# Reading a Nanobody Interface on a *Francisella* Lipoprotein

The target is a lipoprotein from *Francisella adeliensis*, and the sequence used here may be only one domain of it. The binder is a nanobody, a single antibody domain that reaches its target mainly through three loops, CDR1 to CDR3.

Everything below, structures and outcomes alike, is the output of a structure prediction model; no experiment has tested any of it, and whether any of these designs really binds is unknown.

Target sequence: MWWDIMLVSKYYQNTAMKKIILMTLALSVVLLTSCSNDAKKKEEQQRKCNAVYTSCNDGCAPITNPDTVTPAITTPATCTCGDPIAAGFPAGSTSTLQGACTAGAACIIRDSGGAQIGIAPVASYTAGTTTPGTTIPGETVENTQCLQNCTDALNQCSPY

Starting design: QVQLVESVGGLVQPGDSLRLSCAASGPGVSNYDMAWFRQVPGKEREFVSHISRSGSTFYADSVEGRFTISRDSAKRTVYLQMNTLAPEDTAAYYCAALRTRISRTFWFFRIDSWGQGTLVTVSS

Modelled complex:
Amino acid sequence: MWWDIMLVSKYYQNTAMKKIILMTLALSVVLLTSCSNDAKKKEEQQRKCNAVYTSCNDGCAPITNPDTVTPAITTPATCTCGDPIAAGFPAGSTSTLQGACTAGAACIIRDSGGAQIGIAPVASYTAGTTTPGTTIPGETVENTQCLQNCTDALNQCSPY
Amino acid sequence: QVQLVESVGGLVQPGDSLRLSCAASGPGVSNYDMAWFRQVPGKEREFVSHISRSGSTFYADSVEGRFTISRDSAKRTVYLQMNTLAPEDTAAYYCAALRTRISRTFWFFRIDSWGQGTLVTVSS
């Protein structure tokens, strides 16, 4: 009787210690597995956030500013007819350009009734000029607002 | 005064050439400059070309490079060689005799006589 009590007590002590050791090991394995799973989830979230950030940045097209256009400036040729009265044509005579103003243009002298009574070369001629226009291409610059939006989105995705 | 008689004109095709002449007679013909004018029906008579007594020439812009004025003082004749004729050259062509007028630094030419005109037609 007494020997059976001592055996049972010895078995219970060894069994209880094995159960405590097994429970402690099981709890340690659960804790280590839980921390490892959290680290993997955090790493996976970080990779997803970085991929979205990269795709966001790739979608930020540069901004091309409008071209600067300066139009051409044209100054027409000018012609002046001489005074026919000074050359002895009748009072009331006029002198007007025939046709376009060119270096070889002629002036027609008419009396007061409109009859053509004379002719002269233009007294003075100034050639027309043309200053060509210019086009300066607009600059292409980074879309900084778009890139900042991607950075802001990354910060919301992965606060840590 | 100076009498001017143009040659007979003609009917030509685009791109053709035609030569007009103007015979001048009367006192002092050698002292005149000579010119050609033309008149499209319904429009004012317009200057075409001028030749001085010394042979200096002057042309309206519309005919320069295509028309040539010349004179033969011995024959008292002025010519207008018309090359590369186009439908817009269709007109009555008039010879004119000019006297020089001078205003300080500018030459003016008074028209003293007209020819009766000759018709040149360039078909379209």

Residues are numbered sequentially along each chain, not by an antibody numbering scheme.

In the model, the starting nanobody lies against a mostly nonpolar surface. Its CDR3 does much of the work. Phe108 covers a broad patch of the target: Gly82, Asp83, Pro84, Ala87, Phe89, Ile109 and Ala120. Nearby, Phe109 and Ile111 pair backbone to backbone with target Ile119 and Ile117, so the loop runs alongside a target strand. Phe58 in CDR2 rests on target Gly104, Ala105 and Ala106. The framework helps too: binder Glu44 forms a salt bridge with target Arg110, while the backbones of Arg45 and Phe47 hydrogen-bond to target Gln116 and Gln98.

Each variant below changes the best design so far, the incumbent, and is judged against it.

## 1. F58L/L98F/S103I

Q: What happens when Phe58 in CDR2 becomes leucine, while in CDR3 Leu98 becomes phenylalanine and Ser103 becomes isoleucine?

A: The variant is predicted to be strongly deleterious, so the incumbent stays. In the incumbent, Phe58 rests on target Gly104, Ala105 and Ala106, Ser103 sits against target Ala86 and Ala87, and Leu98 only grazes target Ile119. The model doesn't place the variant with confidence, so its new contacts can't be read. One possible reason is size: isoleucine is bulkier than the serine it replaces beside two small alanines. With three changes made together, none can be singled out.

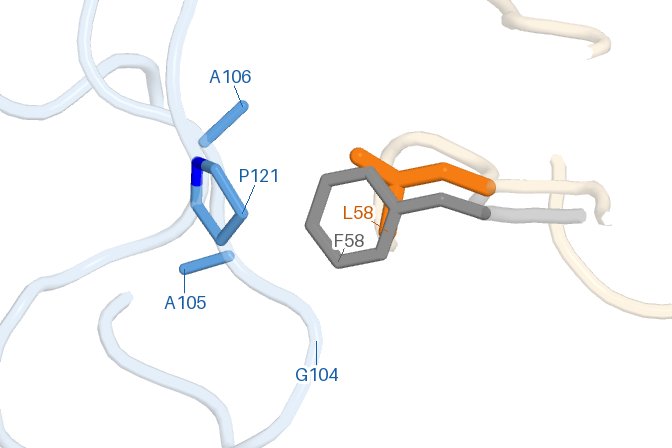
Close-up of F58L, with the old side chain in gray, the new one in orange and target residues Gly104, Ala105, Ala106 and Pro121 in blue. Throughout, dashed lines are the polar contacts of just the one model drawn; some don't hold up in repeat predictions, and the text doesn't count them.

## 2. F109I/I111G

Q: What if two neighbors near the end of CDR3 change, Phe109 to isoleucine and Ile111 to glycine?

A: The modelled interface deteriorates by a large margin, and neither change is kept. Both residues pair through their backbones with the target strand, Phe109 with Ile119 and Ile111 with Ile117. Their side chains add nonpolar contact, Phe109 with target Ile119 and Pro121, Ile111 with target Ile117 and Gly118. The variant has no trustworthy placement, so what remains of this is unclear. Glycine has no side chain to offer a nonpolar strand, which may be part of the problem, but the pair can't be separated.

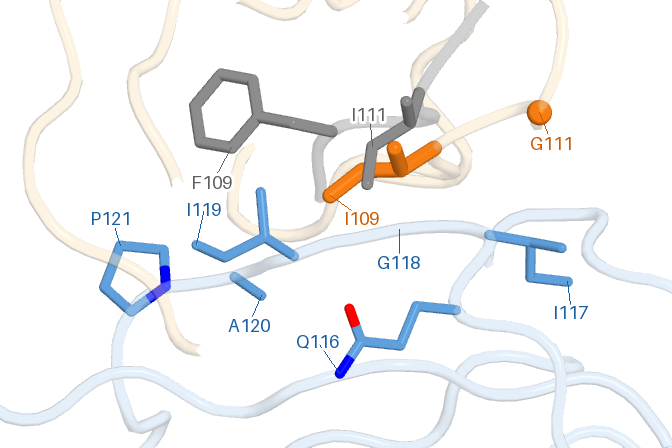
Close-up of F109I and I111G, laid onto the earlier design's pose, near target residues Gln116, Ile117, Gly118, Ile119, Ala120 and Pro121.

## 3. L98V/F108L/I111Y

Q: Three CDR3 positions change at once: Leu98 to valine, Phe108 to leucine and Ile111 to tyrosine. How does the variant fare?

A: It is expected to reduce affinity greatly, and the incumbent stands. Phe108 has the widest reach of the three, touching seven target residues from Gly82 to Ala120. Ile111 lies on target Ile117 and Gly118, and Leu98 makes only slight contact with target Ile119. The model gives no dependable position for the variant. Leucine is smaller than phenylalanine and lacks its flat ring, so it may cover the broad patch less well, though the other two changes could matter as much.

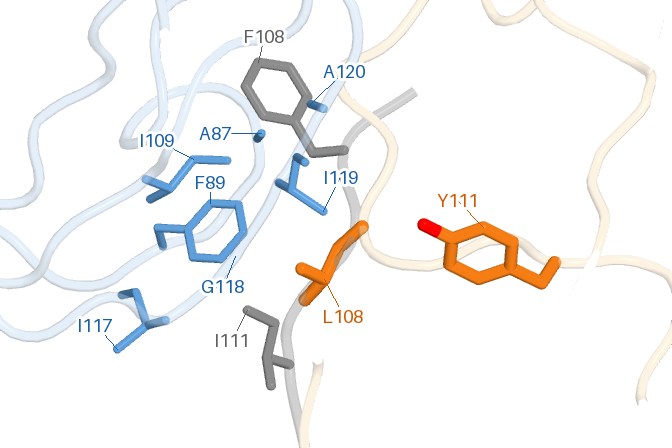
Close-up of F108L and I111Y near target residues Ala87, Phe89, Ile109, Ile117, Gly118, Ile119 and Ala120.

## 4. R101W/I111F

Q: Can larger aromatic side chains serve at two CDR3 positions, with Arg101 changed to tryptophan and Ile111 to phenylalanine?

A: This variant is predicted to be deleterious, plainly though not drastically, and the incumbent holds. Arg101 lies against target Phe89, and Ile111 against target Ile117 and Gly118. Once again the variant's placement is too uncertain to show what replaces those contacts. Phenylalanine is bulkier than isoleucine, which could make it a poorer fit beside the strand, but the tryptophan came with it and may share the blame.

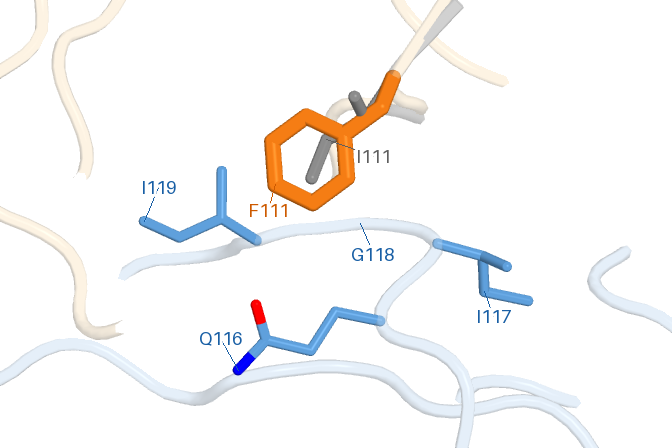
Close-up of I111F near target residues Gln116, Ile117, Gly118 and Ile119.

## 5. S103A/R110M

Q: What do two less polar side chains do in CDR3, with Ser103 changed to alanine and Arg110 to methionine?

A: The modelled interface improves, and both changes carry forward in a new incumbent. Ala103 keeps the serine's contacts with target Ala86 and Ala87, and Met110 keeps the arginine's contact with target Phe89. Binder Asp61, just past CDR2, also gains a hydrogen bond to target Thr102. Since the direct contacts are the same, a likely reason is polarity: alanine and methionine are more at home against nonpolar neighbors. How much each contributes is not known.

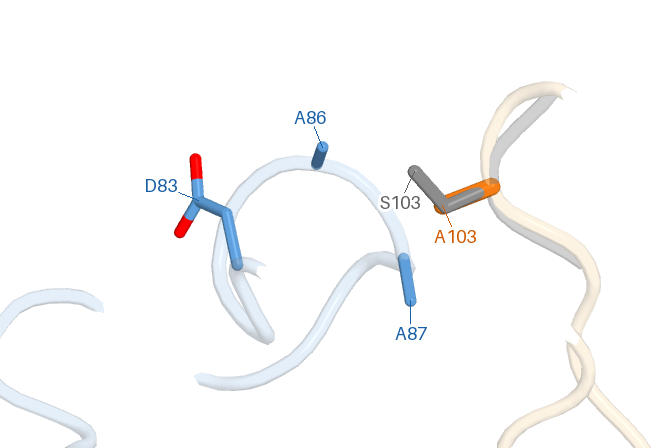
Close-up of S103A near target residues Asp83, Ala86 and Ala87.

## 6. T105G

Q: What does changing Thr105, in the middle of CDR3, to glycine do?

A: It is predicted to be beneficial, and because this change came alone, the gain belongs to it. Gly105 joins the incumbent. Neither the threonine nor the glycine makes a steady contact with the target, so the contacts don't explain the improvement. Glycine does allow a backbone more freedom than threonine, and the loop may settle more easily as a result, but that is only an inference.

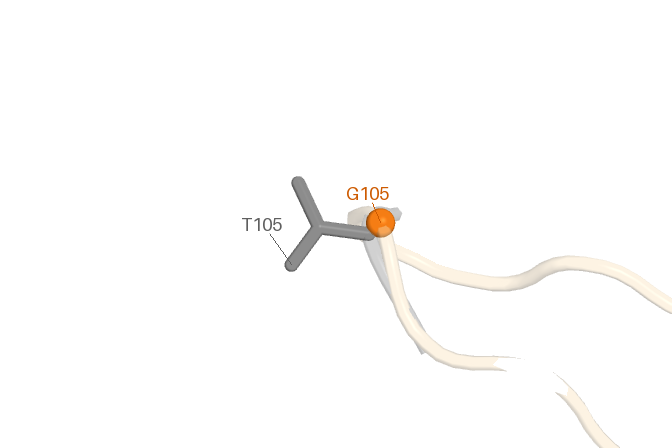
Close-up of T105G, where no target residue is close enough to be drawn.

## 7. F108N

Q: Phe108 sits at the center of the CDR3 contact. What if it alone becomes asparagine?

A: The change is predicted to be highly deleterious, and Phe108 stays. The phenylalanine touches target Gly82, Asp83, Pro84, Ala87, Phe89, Ile109 and Ala120; the asparagine keeps only Ala87, Phe89 and Ala120. Binder Phe58 and Phe109 both lose target Pro121, and Ala103 loses target Ala86, while Arg101 picks up target Phe89. A small, polar side chain is probably a poor substitute for a large nonpolar one on this patch.

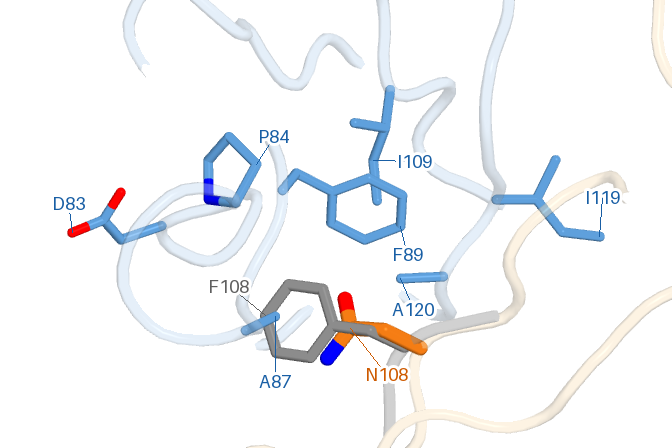
Close-up of F108N near target residues Asp83, Pro84, Ala87, Phe89, Ile109, Ile119 and Ala120.

## 8. F58N/R101F/F108S

Q: Could an aromatic at 101 make up for smaller, polar residues elsewhere? Here Phe58 becomes asparagine, Arg101 phenylalanine and Phe108 serine.

A: The variant is expected to reduce affinity severely, so the incumbent is unchanged. Phe101 does gain contact with target Gly88 and Phe89, where Arg101 had only brushed Ala87. But Ser108 keeps just Phe89 out of seven target residues, and Asn58 has no steady contact where Phe58 had met target Gly104, Ala106 and Pro121. Asp61 also loses its hydrogen bond to target Thr102. The loss of nonpolar surface likely outweighs the gain, though the changes aren't separated.

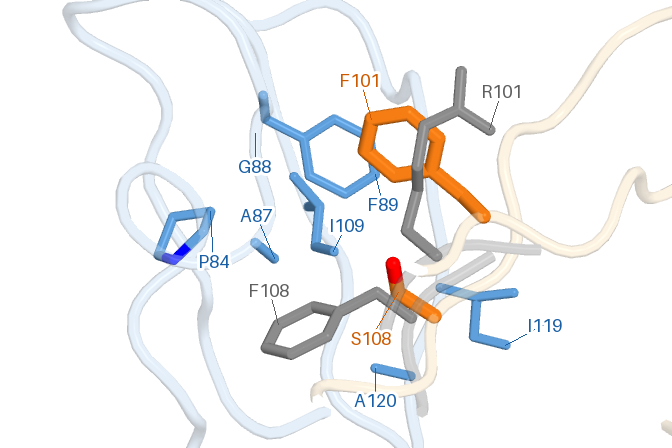
Close-up of F108S and R101F near target residues Pro84, Ala87, Gly88, Phe89, Ile109, Ile119 and Ala120.

## 9. F106Y/F108R

Q: What if two CDR3 phenylalanines change together, Phe106 to tyrosine and Phe108 to arginine?

A: The modelled interface deteriorates heavily, and the incumbent remains. Phe106 touches target Ala123 at the edge of the site, while Phe108 covers the broad central patch. The variant can't be positioned reliably, so its contacts are unknown. A positive charge is costly to bury among nonpolar residues, which makes Arg108 a plausible culprit, but the tyrosine changed alongside it.

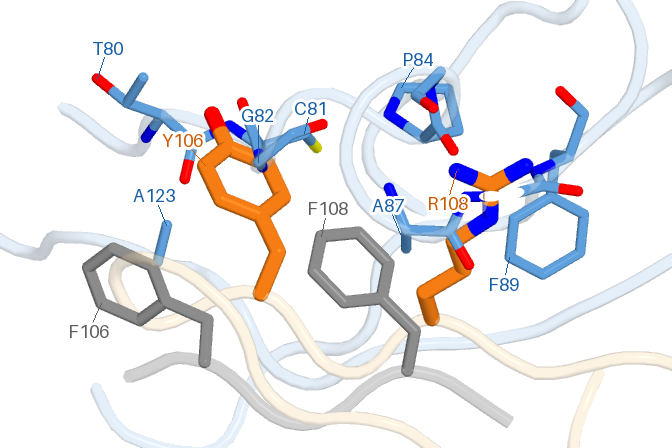
Close-up of F108R and F106Y, laid onto the earlier design's pose, near target residues Thr80, Cys81, Gly82, Pro84, Ile85, Ala87, Gly88, Phe89 and Ala123.

## 10. R101Y/F108L

Q: Does leucine at 108 fare differently when Arg101 becomes tyrosine?

A: No; this variant too is predicted to be strongly deleterious, and neither change is kept. In the incumbent, Arg101 makes only light contact with target Ala87, and Phe108 keeps its full set of seven target residues. The model again fails to settle on a placement. Leucine's smaller, nonaromatic side chain may leave part of the patch uncovered, but it has appeared only in company, never by itself.

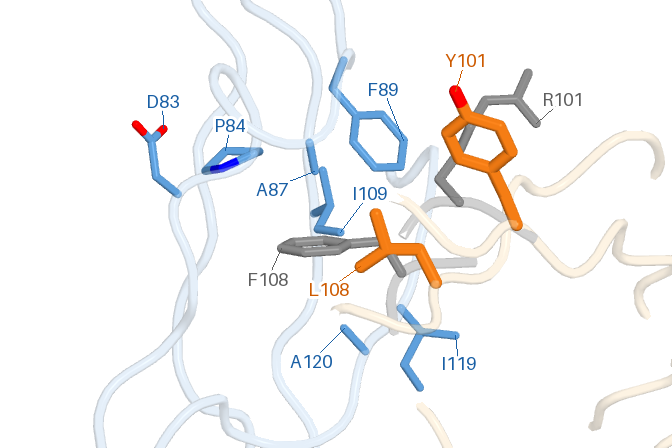
Close-up of F108L and R101Y near target residues Asp83, Pro84, Ala87, Phe89, Ile109, Ile119 and Ala120.

## 11. F109L

Q: What does Phe109, which pairs with the target strand, do when it alone becomes leucine?

A: The change is predicted to be deleterious by a wide margin, and Phe109 stays. Leu109 keeps the backbone pairing with target Ile119 and still rests on that residue, but its contact with target Pro121 is gone. An aromatic ring can lie well against a proline, so losing it is a reasonable explanation. Here the effect belongs to this one position.

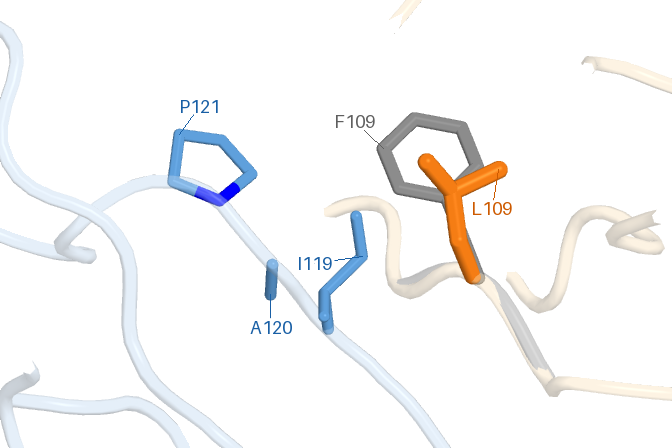
Close-up of F109L near target residues Ile119, Ala120 and Pro121.

## 12. A103M/F108Y

Q: Would a longer side chain at 103 and a hydroxyl at 108 be tolerated, with Ala103 changed to methionine and Phe108 to tyrosine?

A: The variant is expected to reduce affinity greatly, and the incumbent stays. Tyr108 keeps target Ala87, Phe89, Ile109 and Ala120 but loses Gly82, Asp83 and Pro84. Met103 keeps Ala87 and loses Ala86. Arg101 gains a hydrogen bond to the backbone of target Ala87, yet this doesn't rescue the prediction. Tyrosine's added polar group may sit poorly on this patch, though methionine's extra bulk could matter as well.

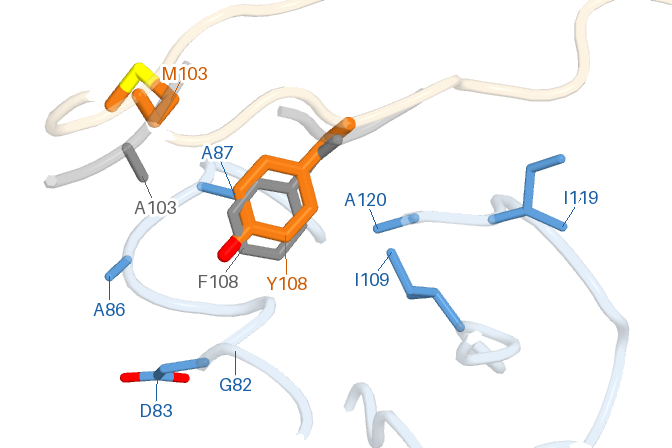
Close-up of F108Y and A103M near target residues Gly82, Asp83, Ala86, Ala87, Ile109, Ile119 and Ala120.

## 13. F106V/F108W/M110N

Q: What about the largest aromatic at 108? Phe108 becomes tryptophan, while Phe106 becomes valine and Met110 asparagine.

A: The modelled interface deteriorates by a large margin, so nothing carries over. Trp108 touches all seven target residues that Phe108 did, and Asn110 still meets target Phe89. Val106, however, loses target Ala123, and Phe58 and Phe109 both lose Pro121. Tryptophan's extra size may disturb its surroundings, but the contacts at 108 don't show a fault, and the other changes cloud the picture.

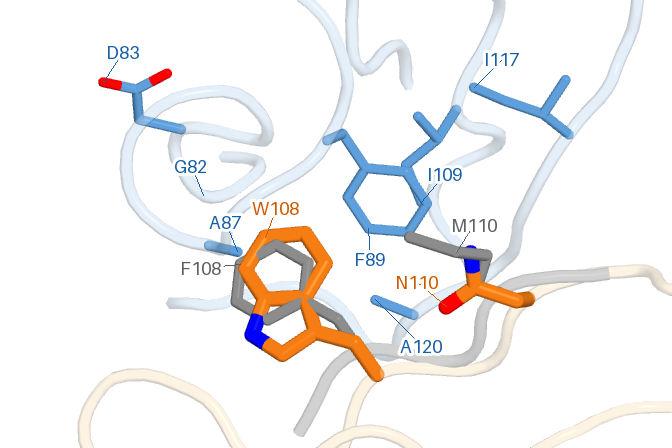
Close-up of F108W and M110N near target residues Gly82, Asp83, Ala87, Phe89, Ile109, Ile117 and Ala120.

## 14. F58A/M110R/I111L

Q: How does the design respond when Phe58 becomes alanine, Met110 becomes arginine and Ile111 becomes leucine?

A: This variant is predicted to be highly deleterious, and the incumbent is kept. Leu111 preserves the isoleucine's pairing and side-chain contacts, and Arg110 even adds a hydrogen bond to the backbone of target Gly88 while staying on Phe89. The visible loss is in CDR2: Ala58 no longer reaches target Gly104, Ala106 or Pro121. Alanine is probably too small to fill in for phenylalanine, although the three changes can't be pulled apart.

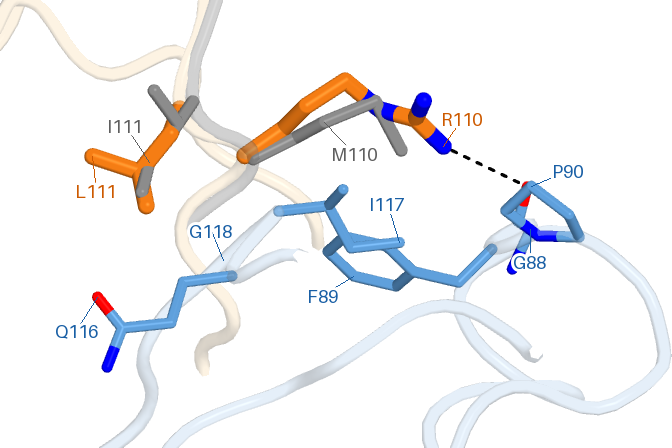
Close-up of I111L and M110R near target residues Gly88, Phe89, Pro90, Gln116, Ile117 and Gly118.

## 15. I102R/F106N/W107P

Q: What if three bulky nonpolar residues in CDR3 give way, Ile102 to arginine, Phe106 to asparagine and Trp107 to proline?

A: The variant is predicted to be beneficial, and all three changes join the incumbent. Pro107 now rests on target Pro121, which Trp107 barely met. Arg102 lightly touches target Ala86 and Ala87, and Arg101 gains firmer contact with Ala87. In exchange, Asn106 has only a faint contact with Ala123, and Asp61 loses both its hydrogen bond and its packing with Thr102. The new proline contact may help, but the credit can't be divided.

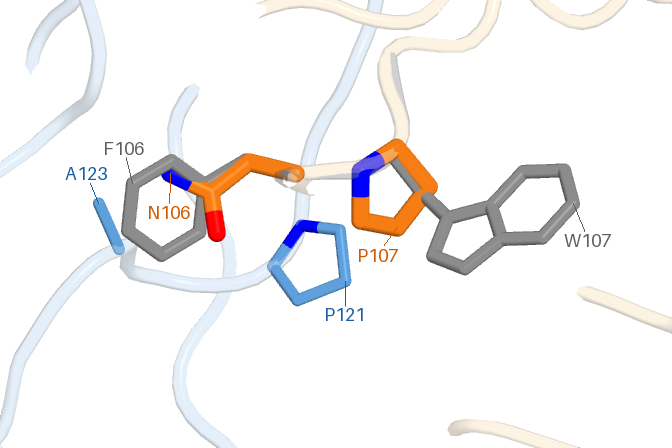
Close-up of W107P and F106N near target residues Pro121 and Ala123.

## 16. L98V/A103R

Q: What follows when Leu98 is shortened to valine and Ala103 is changed to arginine?

A: The variant is predicted to be plainly deleterious, and both original residues stay. Val98 loses the leucine's contact with target Ile119. Arg103 still meets Ala87 but not Ala86, while Arg101 loses Ala87 and Phe108 loses Pro84. A long, charged side chain is likely a poor match for a spot lined by small alanines, though the shorter valine may contribute too.

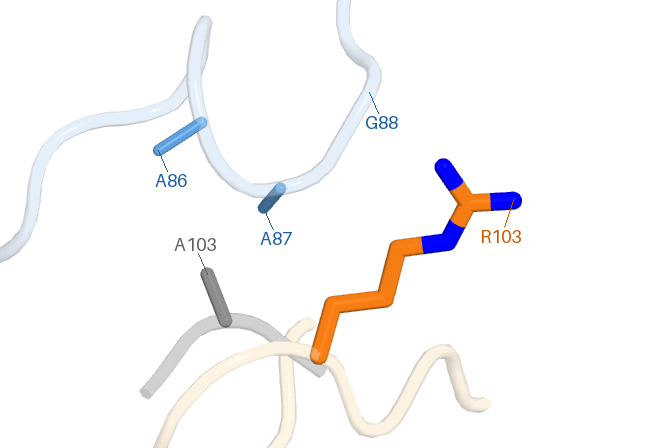
Close-up of A103R near target residues Ala86, Ala87 and Gly88.

## 17. F58Q/N106V/F109I

Q: How does the incumbent cope with Phe58 changed to glutamine, Asn106 to valine and Phe109 to isoleucine?

A: Badly, according to the model: affinity is expected to fall sharply, and none of the changes is kept. Gln58 loses all four of the phenylalanine's target neighbors, Gly104, Ala105, Ala106 and Pro121. Ile109 keeps its backbone pairing with Ile119 but loses Pro121. Val106 gains Pro121 and firmer contact with Ala123, yet the framework's backbone bonds to Gln116 and Gln98 disappear. Losing two aromatic side chains is a plausible cause, with no way to weigh them separately.

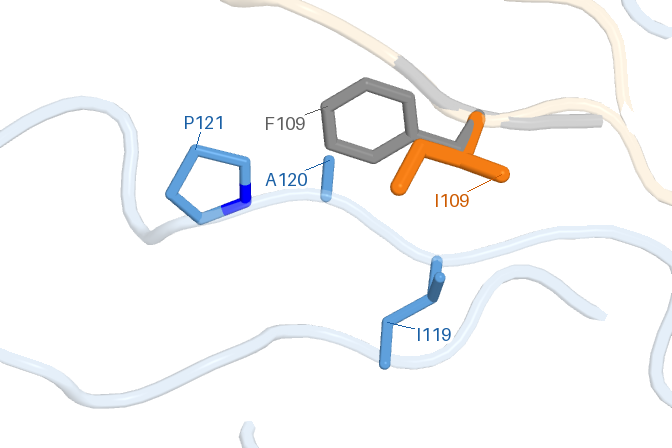
Close-up of F109I near target residues Ile119, Ala120 and Pro121.

## 18. V29A/N31L

Q: Does CDR1 matter here, when Val29 becomes alanine and Asn31 becomes leucine?

A: The pair is predicted to be neutral, so the incumbent stays as it was. None of these side chains, old or new, makes a steady contact with the target, which fits the lack of any clear effect.

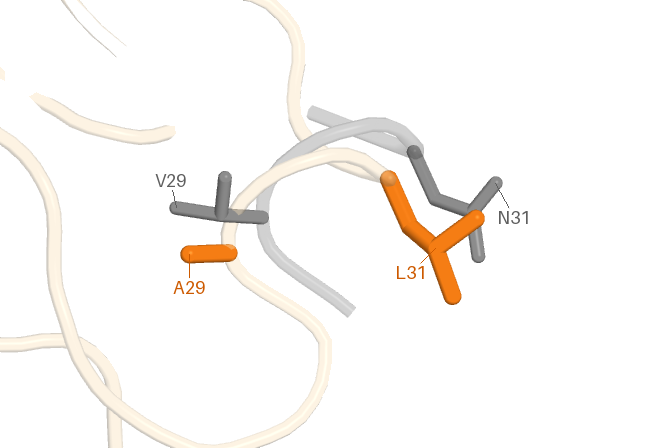
Close-up of V29A and N31L, where no target residue is close enough to be drawn.

## The design that remains

The best design overall is the incumbent from the I102R/F106N/W107P variant. It differs from the start by those changes plus S103A, T105G and R110M, and it is predicted to be far better than the starting design.

Final design: QVQLVESVGGLVQPGDSLRLSCAASGPGVSNYDMAWFRQVPGKEREFVSHISRSGSTFYADSVEGRFTISRDSAKRTVYLQMNTLAPEDTAAYYCAALRTRRARGNPFFMIDSWGQGTLVTVSS

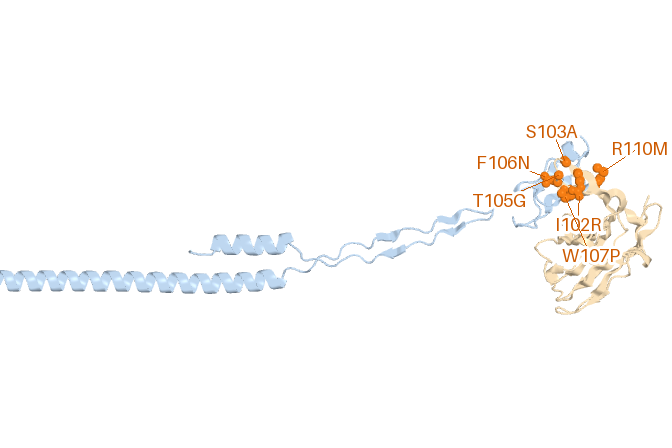
The whole final complex, with the target in pale blue, the binder in pale orange and the side chains that differ from the start as orange spheres.

## What this target wants from a binder

The predictions favor a large nonpolar anchor at 108, and specifically phenylalanine. Asparagine alone is strongly unfavorable there, and variants carrying leucine, serine, arginine, tyrosine or tryptophan all do much worse, though always with other changes alongside. Tryptophan's case shows that keeping the same contacts is no guarantee.

Position 109 also favors phenylalanine, which reaches target Pro121. Leucine alone is much worse even with the backbone pairing intact, and isoleucine appears only in losing combinations. At 111, isoleucine remains the favored choice beside the target strand, but no replacement was tried alone. The same caution applies to Phe58, where leucine, asparagine, alanine and glutamine all appear in much worse variants, and to Leu98.

Beside target Ala86 and Ala87, the predictions favor a small alanine at 103; isoleucine, methionine and arginine there all belong to losing variants. At 110, methionine suits target Phe89, though its benefit came jointly with Ala103. Glycine at 105 has the clearest individual support of any change, even without a contact to explain it. Arg102, Asn106 and Pro107 are favored as a set.

The framework contributes Glu44, opposite the positive charge of target Arg110, and backbone bonds from Arg45 and Phe47. These residues were never varied, so keeping them is the cautious choice. What the predictions advise against most clearly is trading the aromatic side chains at 108 and 109 for smaller ones, and an added hydrogen bond nearby has not been enough to offset losses in the nonpolar core.